# Editing a minibinder against an ArsR family regulator

An arginine on one of the target's helices stood out at this site, ringed by acidic side chains from the starting binder. The target was an ArsR family transcriptional regulator from the PVC group, possibly a single domain of it, and the binder was a helical miniprotein of 94 residues. All structures and effects reported here were computed, so they are plausible predictions that no measurement has checked.

Target sequence: MPDPDELARILRVLSVGTRVRIIQLLKGRALCVNALAARLDVTQGAVSQHLRILRDSGWVTAEKRGYFVHYRLNPDALAHCRALVEELLQVPDAPGCSPAGGVSKSVPEKNVAERSEPCAKKPKAARGRKN

Starting binder: QSLAEIVYDRLDEVHDKRAKSGNEKFERLKNVLGDIIDRLEEYAREKGESENLKQIIKDLRGIKKYHDKIKKATEEIVDKLIEETYGVLKRLRQ

This is the structural model for those sequences.
Amino acid sequence: MPDPDELARILRVLSVGTRVRIIQLLKGRALCVNALAARLDVTQGAVSQHLRILRDSGWVTAEKRGYFVHYRLNPDALAHCRALVEELLQVPDAPGCSPAGGVSKSVPEKNVAERSEPCAKKPKAARGRKN
Amino acid sequence: QSLAEIVYDRLDEVHDKRAKSGNEKFERLKNVLGDIIDRLEEYAREKGESENLKQIIKDLRGIKKYHDKIKKATEEIVDKLIEETYGVLKRLRQ
């Protein structure tokens, strides 16, 4: 189970639609404040405030390209958020993935690939086998 | 891809980080402005010209006219023109 305070802090950053749109726009590219403001139809000041929040939370990084500062998604933040959300939303396999007394059935939902143990114990590597 | 995204992507190209001087960025902006104006005018011929689109094209032509008058560009001047161009193009989403 992910640390609830950490996950809540991460998700709170995403609770604002403008910040979600910024993340969407930065997929696969870096953009300056002016380029983001144009695409979002908001002021440069508003974009700058959202970018500060995103940068301070680790969601984006900044790089200078001459006079302009360009922002890019931090892939580590994406992977970390995905892992925490997946861990939170993971539902244990149907009864009989072990015994629930040793029972098993051919009920289709029980045959969903047996990967999904409570893969929570370690840095991600442990999860691959519960696939 | 929307008209707005096409022209935004074209303007973003002015930021090629291999640019070595303000003069190179200045010439790149000239080409970008011409291309964007041409694309917007073509769109207007095909889909009709709203008052908003008409004003955007007029303002871009004004920026280009000012750009064409500059004999010696500083990086500061070029960057201000780029910012102004983004501001004009932002109105495509209205």

That arginine, Arg39, formed salt bridges with Glu5, Asp9 and Asp12 on binder helix 1, while binder Tyr8 lay against it. A second patch, around target Tyr67 and Phe68, met binder His15 and helix 4. Each variant was built on the reference, meaning the best design so far, and compared with it.

## Variant 1: D12M

D12M weakened the modelled interaction and was dropped. Asp12, on binder helix 1, had formed a salt bridge with target Arg39, whereas the methionine variant could not be placed reliably. Methionine is uncharged, so the missing ion pair was the likely cause.

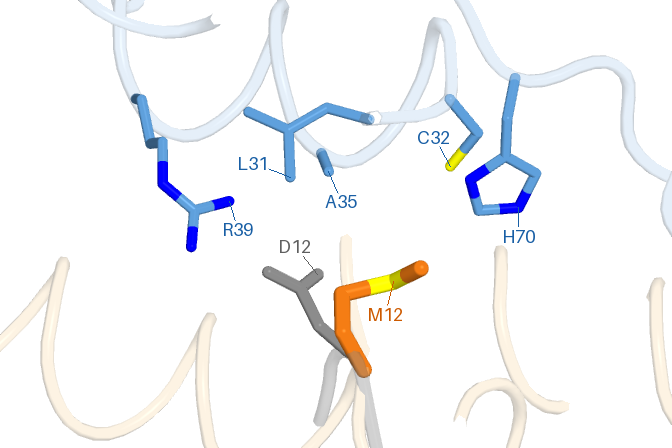
D12M laid onto the earlier pose, with the old side chain gray, the new one orange, and target residues including Ala35 and Arg39 blue. Dashes in these pictures mark polar contacts in a single prediction; the discussion ignores those that don't recur across predictions.

## Variant 2: E42R

With E42R the modelled interaction grew stronger, and this variant became the reference. Position 42, on binder helix 2, made no lasting target contact as either glutamate or arginine. The contacts therefore did not explain the gain, although reversing a charge can alter both the binder's own stability and longer-range electrostatics.

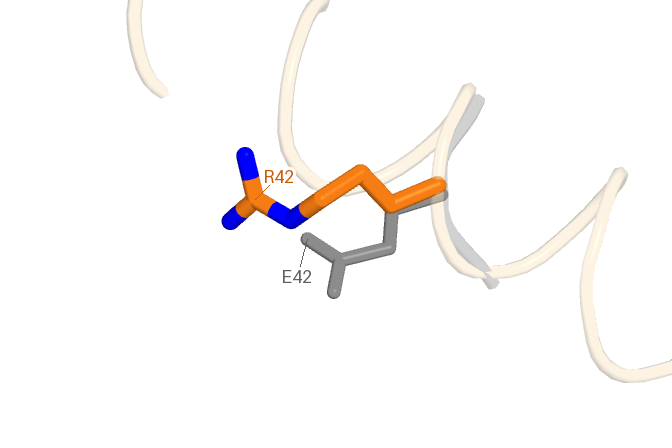
E42R, with no target residue near enough to be drawn.

## Variant 3: Y8F and E83N

Together, Y8F and E83N made the modelled interaction much weaker, and the pair was discarded. Binder Tyr8 had rested on target Ala38 and Arg39 and hydrogen-bonded to the Ala38 backbone. Glu83, on binder helix 4, had lain against target Tyr67 and Phe68 and hydrogen-bonded to Tyr67. One edit removed a hydroxyl and the other removed length and charge, but no dependable pose emerged, and this variant could not separate their effects.

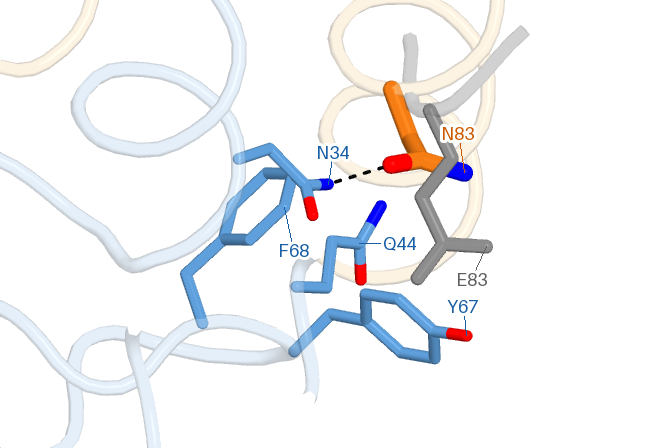
E83N beside target Asn34, Gln44, Tyr67 and Phe68.

## Variant 4: Y8D and I82M

Combining Y8D with I82M weakened the modelled interaction sharply, so the reference stood. Aspartate replaced the ring that had covered target Ala38 and Arg39, and flexible methionine replaced the branched Ile82 of binder helix 4, which had touched target Phe68. The binder's position became uncertain. Poorer nonpolar packing at either site could have been responsible.

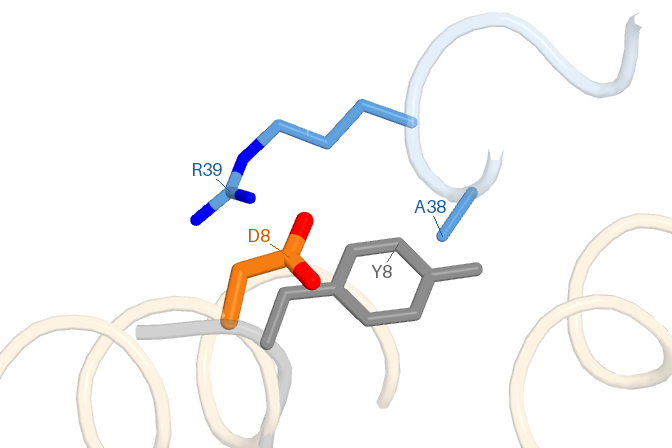
Y8D laid onto the earlier pose, next to target Ala38 and Arg39.

## Variant 5: E83N

E83N alone left the modelled interaction far weaker and was rejected. Where binder Glu83 had engaged target Tyr67 and Phe68, asparagine gave no trustworthy arrangement. Being shorter and neutral, it may have failed to span the gap to those rings. This edit was sufficient for a loss like that of variant 3, leaving the effect of Y8F open.

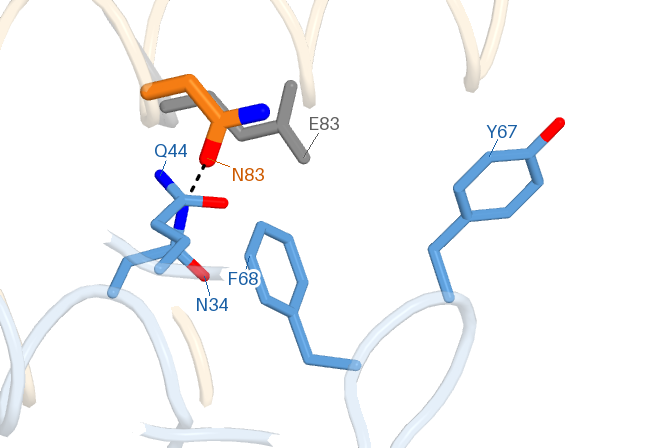
E83N with target Asn34, Gln44, Tyr67 and Phe68.

## Variant 6: R18P and K90Q

R18P and K90Q gave a stronger modelled interaction, and both entered the reference. Position 18, in a binder loop, had no stable target contact before or after. On helix 4, Lys90 had touched target Ala38, Asp41 and Val42 and hydrogen-bonded to the Val42 backbone. Gln90 gave up the packing on Val42, kept the rest, and added a hydrogen bond to Asp41. Elsewhere, binder Glu83 lost its hydrogen bond and packing with target Tyr67.

An amide can both donate and accept hydrogen bonds, which may have suited this target loop. Proline could also have stiffened the binder's loop, so neither edit could take sole credit.

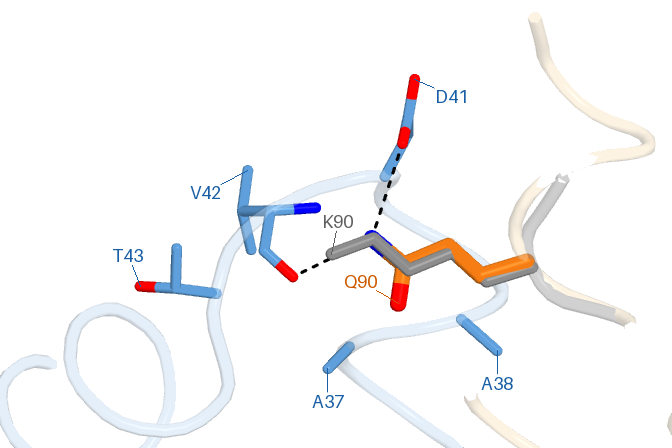
K90Q among target Ala38, Asp41, Val42 and their neighbours.

## Variant 7: D12L

The modelled interaction became much weaker with D12L, which was set aside. Binder Asp12 had still been paired with target Arg39, and the leucine variant found no clear placement. Although target Leu31 and Ala35 lay nearby, a nonpolar side chain apparently could not make up for the salt bridge.

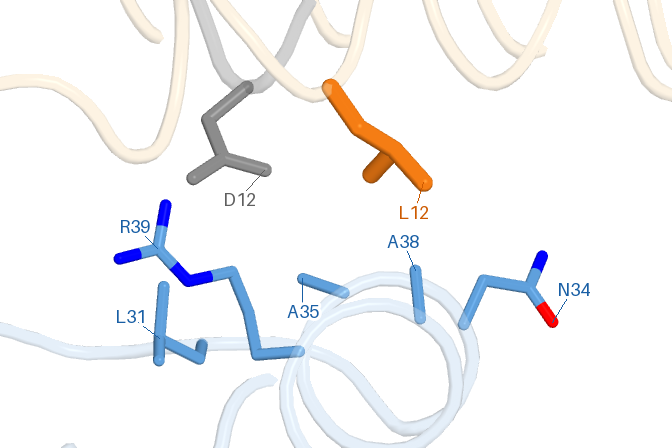
D12L near target Leu31, Ala35, Ala38 and Arg39.

## Variant 8: D12M

D12M, now made on the updated reference, greatly weakened the modelled interaction and was again dropped. The bridge from binder Asp12 to target Arg39 was removed, and the pose was unresolved. Flexible and branched hydrophobic residues had both fared poorly here, which pointed to a need for the carboxylate.

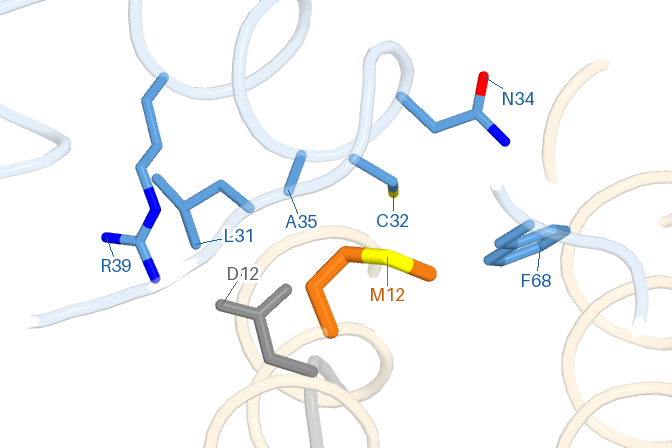
D12M near target Leu31, Cys32, Arg39 and Phe68.

## Variant 9: D16A and N31K

D16A with N31K produced a weaker modelled interaction, and neither was kept. Asp16, in a binder loop, had lacked a regular partner, while Ala16 hydrogen-bonded through its backbone to target Arg65. Position 31 on binder helix 2 made no persistent contact in either form.

Binder His15 gained packing on target Cys32 and a hydrogen bond to target His70, and binder Asp79 gained one to the target Tyr67 backbone. Binder Tyr86, however, lost touch with Cys32. These mostly added contacts did not explain the decline, a reminder that extra hydrogen bonds need not improve a design.

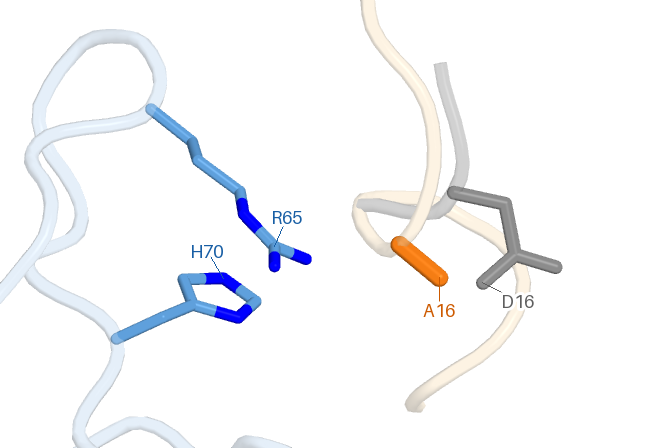
D16A beside target Arg65 and His70.

## Variant 10: E5K and Q90L

After E5K and Q90L, the modelled interaction was far weaker, and the reference was unchanged. Glu5 on binder helix 1 had by then only grazed target Arg39, while binder Gln90 had hydrogen-bonded to target Asp41 and the Val42 backbone. The variant had no well-defined pose. Leucine's side chain cannot form such bonds, and lysine might have repelled Arg39, so either edit could have contributed.

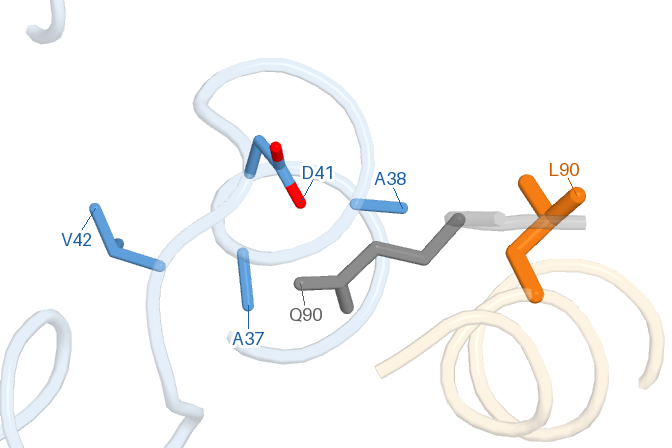
Q90L with target Ala37, Ala38, Asp41 and Val42.

## Variant 11: Y8F and E13Q

Y8F and E13Q strengthened the modelled interaction and were carried forward. On binder helix 1, Phe8 lost the tyrosine's hydrogen bond to the target Ala38 backbone but still covered Ala38 and Arg39. Position 13 had no consistent target contact as glutamate or glutamine. The gain could not be assigned to one edit, but the hydroxyl appeared dispensable as long as the ring remained. This also supported E83N as the main liability in variant 3.

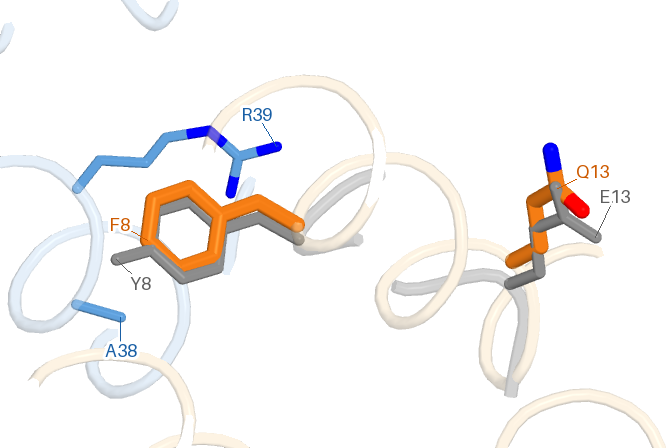
Y8F and E13Q, shown with target Ala38 and Arg39.

## Variant 12: E75Q

E75Q caused a large weakening of the modelled interaction and was discarded. Glu75, on binder helix 4, had only brushed target Gly66, yet the glutamine variant could not be positioned with confidence. So faint a contact did not account for the loss. The charge may have mattered within the binder or at longer range.

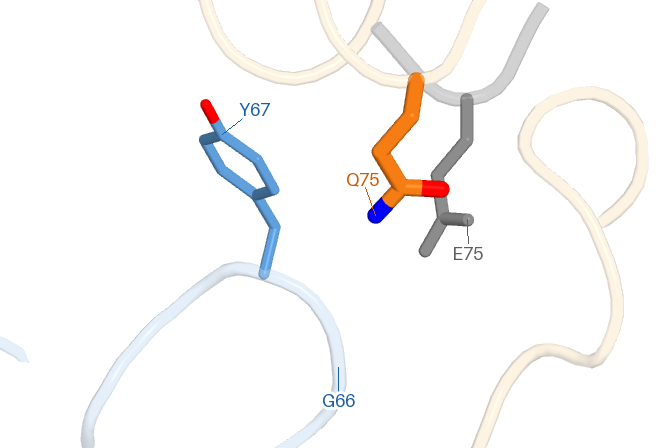
E75Q near target Gly66 and Tyr67.

## Variant 13: H15D

With H15D, the modelled interaction fell far below that of the reference, which was retained. His15, at the end of binder helix 1, had nestled against target Phe68 and His70, and aspartate yielded no convincing complex. A small charged group was probably a poor substitute for a flat ring beside these aromatic side chains.

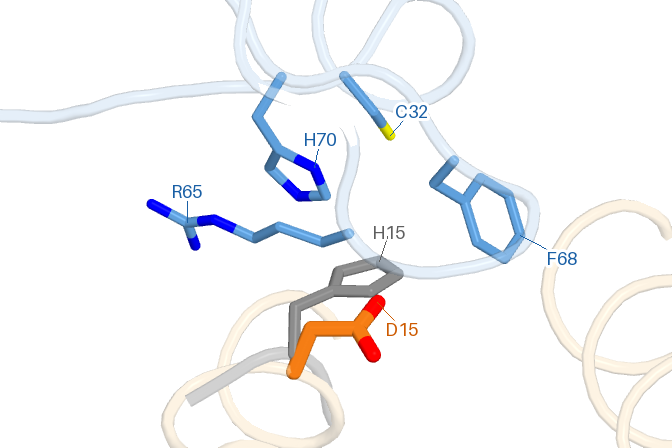
H15D laid onto the earlier pose, among target Cys32, Arg65, Phe68 and His70.

## Variant 14: D79G

D79G made the modelled interaction stronger and set a new reference. Asp79, on binder helix 4, had pressed against target Tyr67 and Phe68, whereas glycine hardly reached them. Binder Glu83 gained packing on target Asn34, and binder His15 lost its packing on target His70. Glycine usually costs helix stability, but removing a carboxylate from beside the rings may have relieved crowding or avoided the cost of stripping water from a charge.

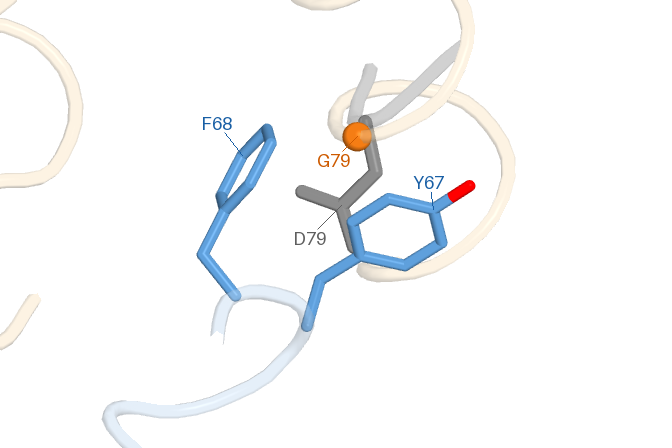
D79G facing target Tyr67 and Phe68.

## Variant 15: E83P

E83P weakened the modelled interaction severely and was not kept. In this reference, binder Glu83 had contacted target Asn34, Tyr67 and Phe68 and again hydrogen-bonded to Tyr67. No reliable pose was found with proline, which lacks that polar reach and may also have distorted helix 4. Like E83N, it suggested that the position needed glutamate's length or charge.

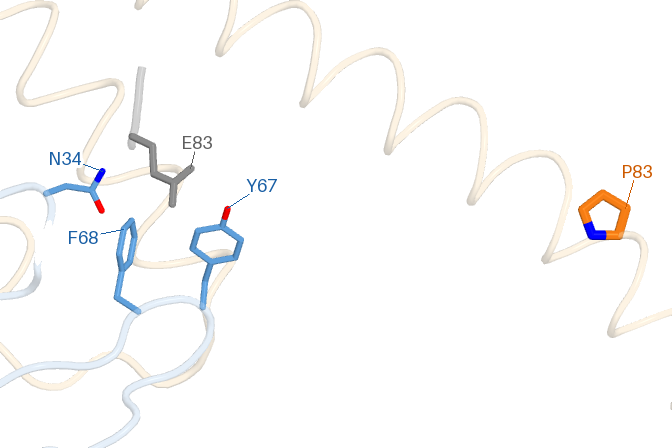
E83P laid onto the earlier pose, with target Asn34, Tyr67 and Phe68.

## Variant 16: Y86S

Y86S led to a much weaker modelled interaction, leaving the reference in place. Tyr86 on binder helix 4 had spread across target Cys32, Asn34 and Ala35. With serine the binding geometry was uncertain, presumably because so small a residue could not cover that surface, despite also carrying a hydroxyl.

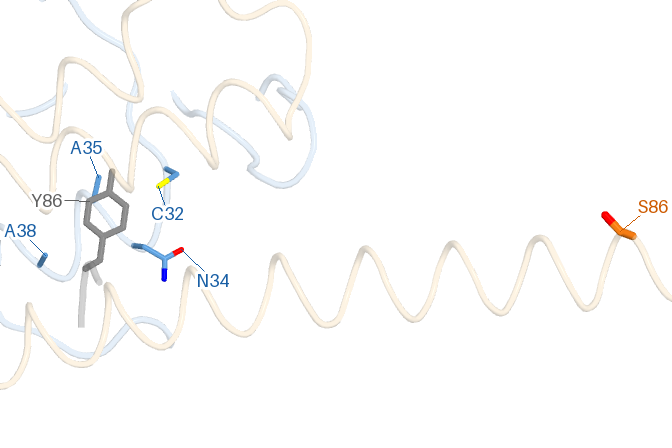
Y86S opposite target Cys32, Asn34, Ala35 and Ala38.

## Variant 17: D9E and E76D

The pair D9E and E76D greatly weakened the modelled interaction and was rejected. Asp9 on binder helix 1 had formed salt bridges with target Arg29 and Arg39, while Glu76 on helix 4 had only skimmed target Tyr67. Both edits preserved charge, yet no secure pose remained. A longer side chain at position 9 might have misplaced the carboxylate between the arginines, although aspartate at 76 could also have destabilized its helix.

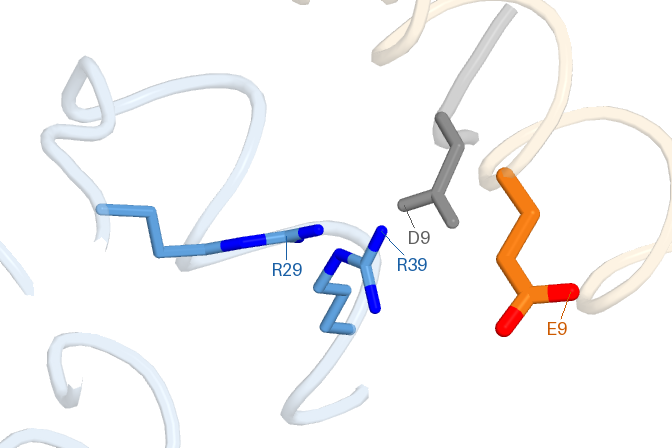
D9E with target Arg29 and Arg39.

## The final design

Variant 14 was the best overall, carrying Y8F, E13Q, R18P, E42R, D79G and K90Q. Its modelled interaction was far stronger than that of the starting binder, and its interface was predicted with confidence.

Final binder: QSLAEIVFDRLDQVHDKPAKSGNEKFERLKNVLGDIIDRLERYAREKGESENLKQIIKDLRGIKKYHDKIKKATEEIVGKLIEETYGVLQRLRQ

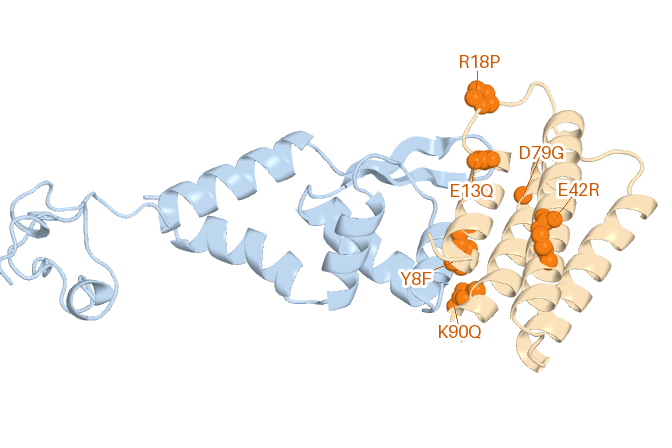
The whole final complex, with the target pale blue, the binder pale orange, and side chains that differ from the start as orange spheres.

## What this target wants from a binder

Around target Arg39, the predictions favored short acids and a ring on binder helix 1. Asp9 bridged target Arg29 and Arg39, Asp12 also paired with Arg39, and Phe8 covered target Ala38 and Arg39 without needing a hydroxyl.

Around target Phe68, they favored close packing by binder His15, Ile82 and Glu83. In the final complex, His15 also touched target Cys32 and hydrogen-bonded to His70, while Glu83 hydrogen-bonded to target Tyr67. Binder position 79 did better as glycine than as aspartate, whereas position 86 appeared to need a large ring over target Cys32, Asn34 and Ala35. At the binder's C-terminal end, polar residues completed the interface: Gln90 and Gln94 hydrogen-bonded to target Asp41, Gln90 to the Val42 backbone, and Arg93 to the Arg39 backbone.

The predictions disfavored hydrophobic residues at binder position 12, aspartate at 15, asparagine or proline at 83, and serine at 86. They also argued for keeping Glu75 despite its marginal contact, and for caution even with swaps between aspartate and glutamate.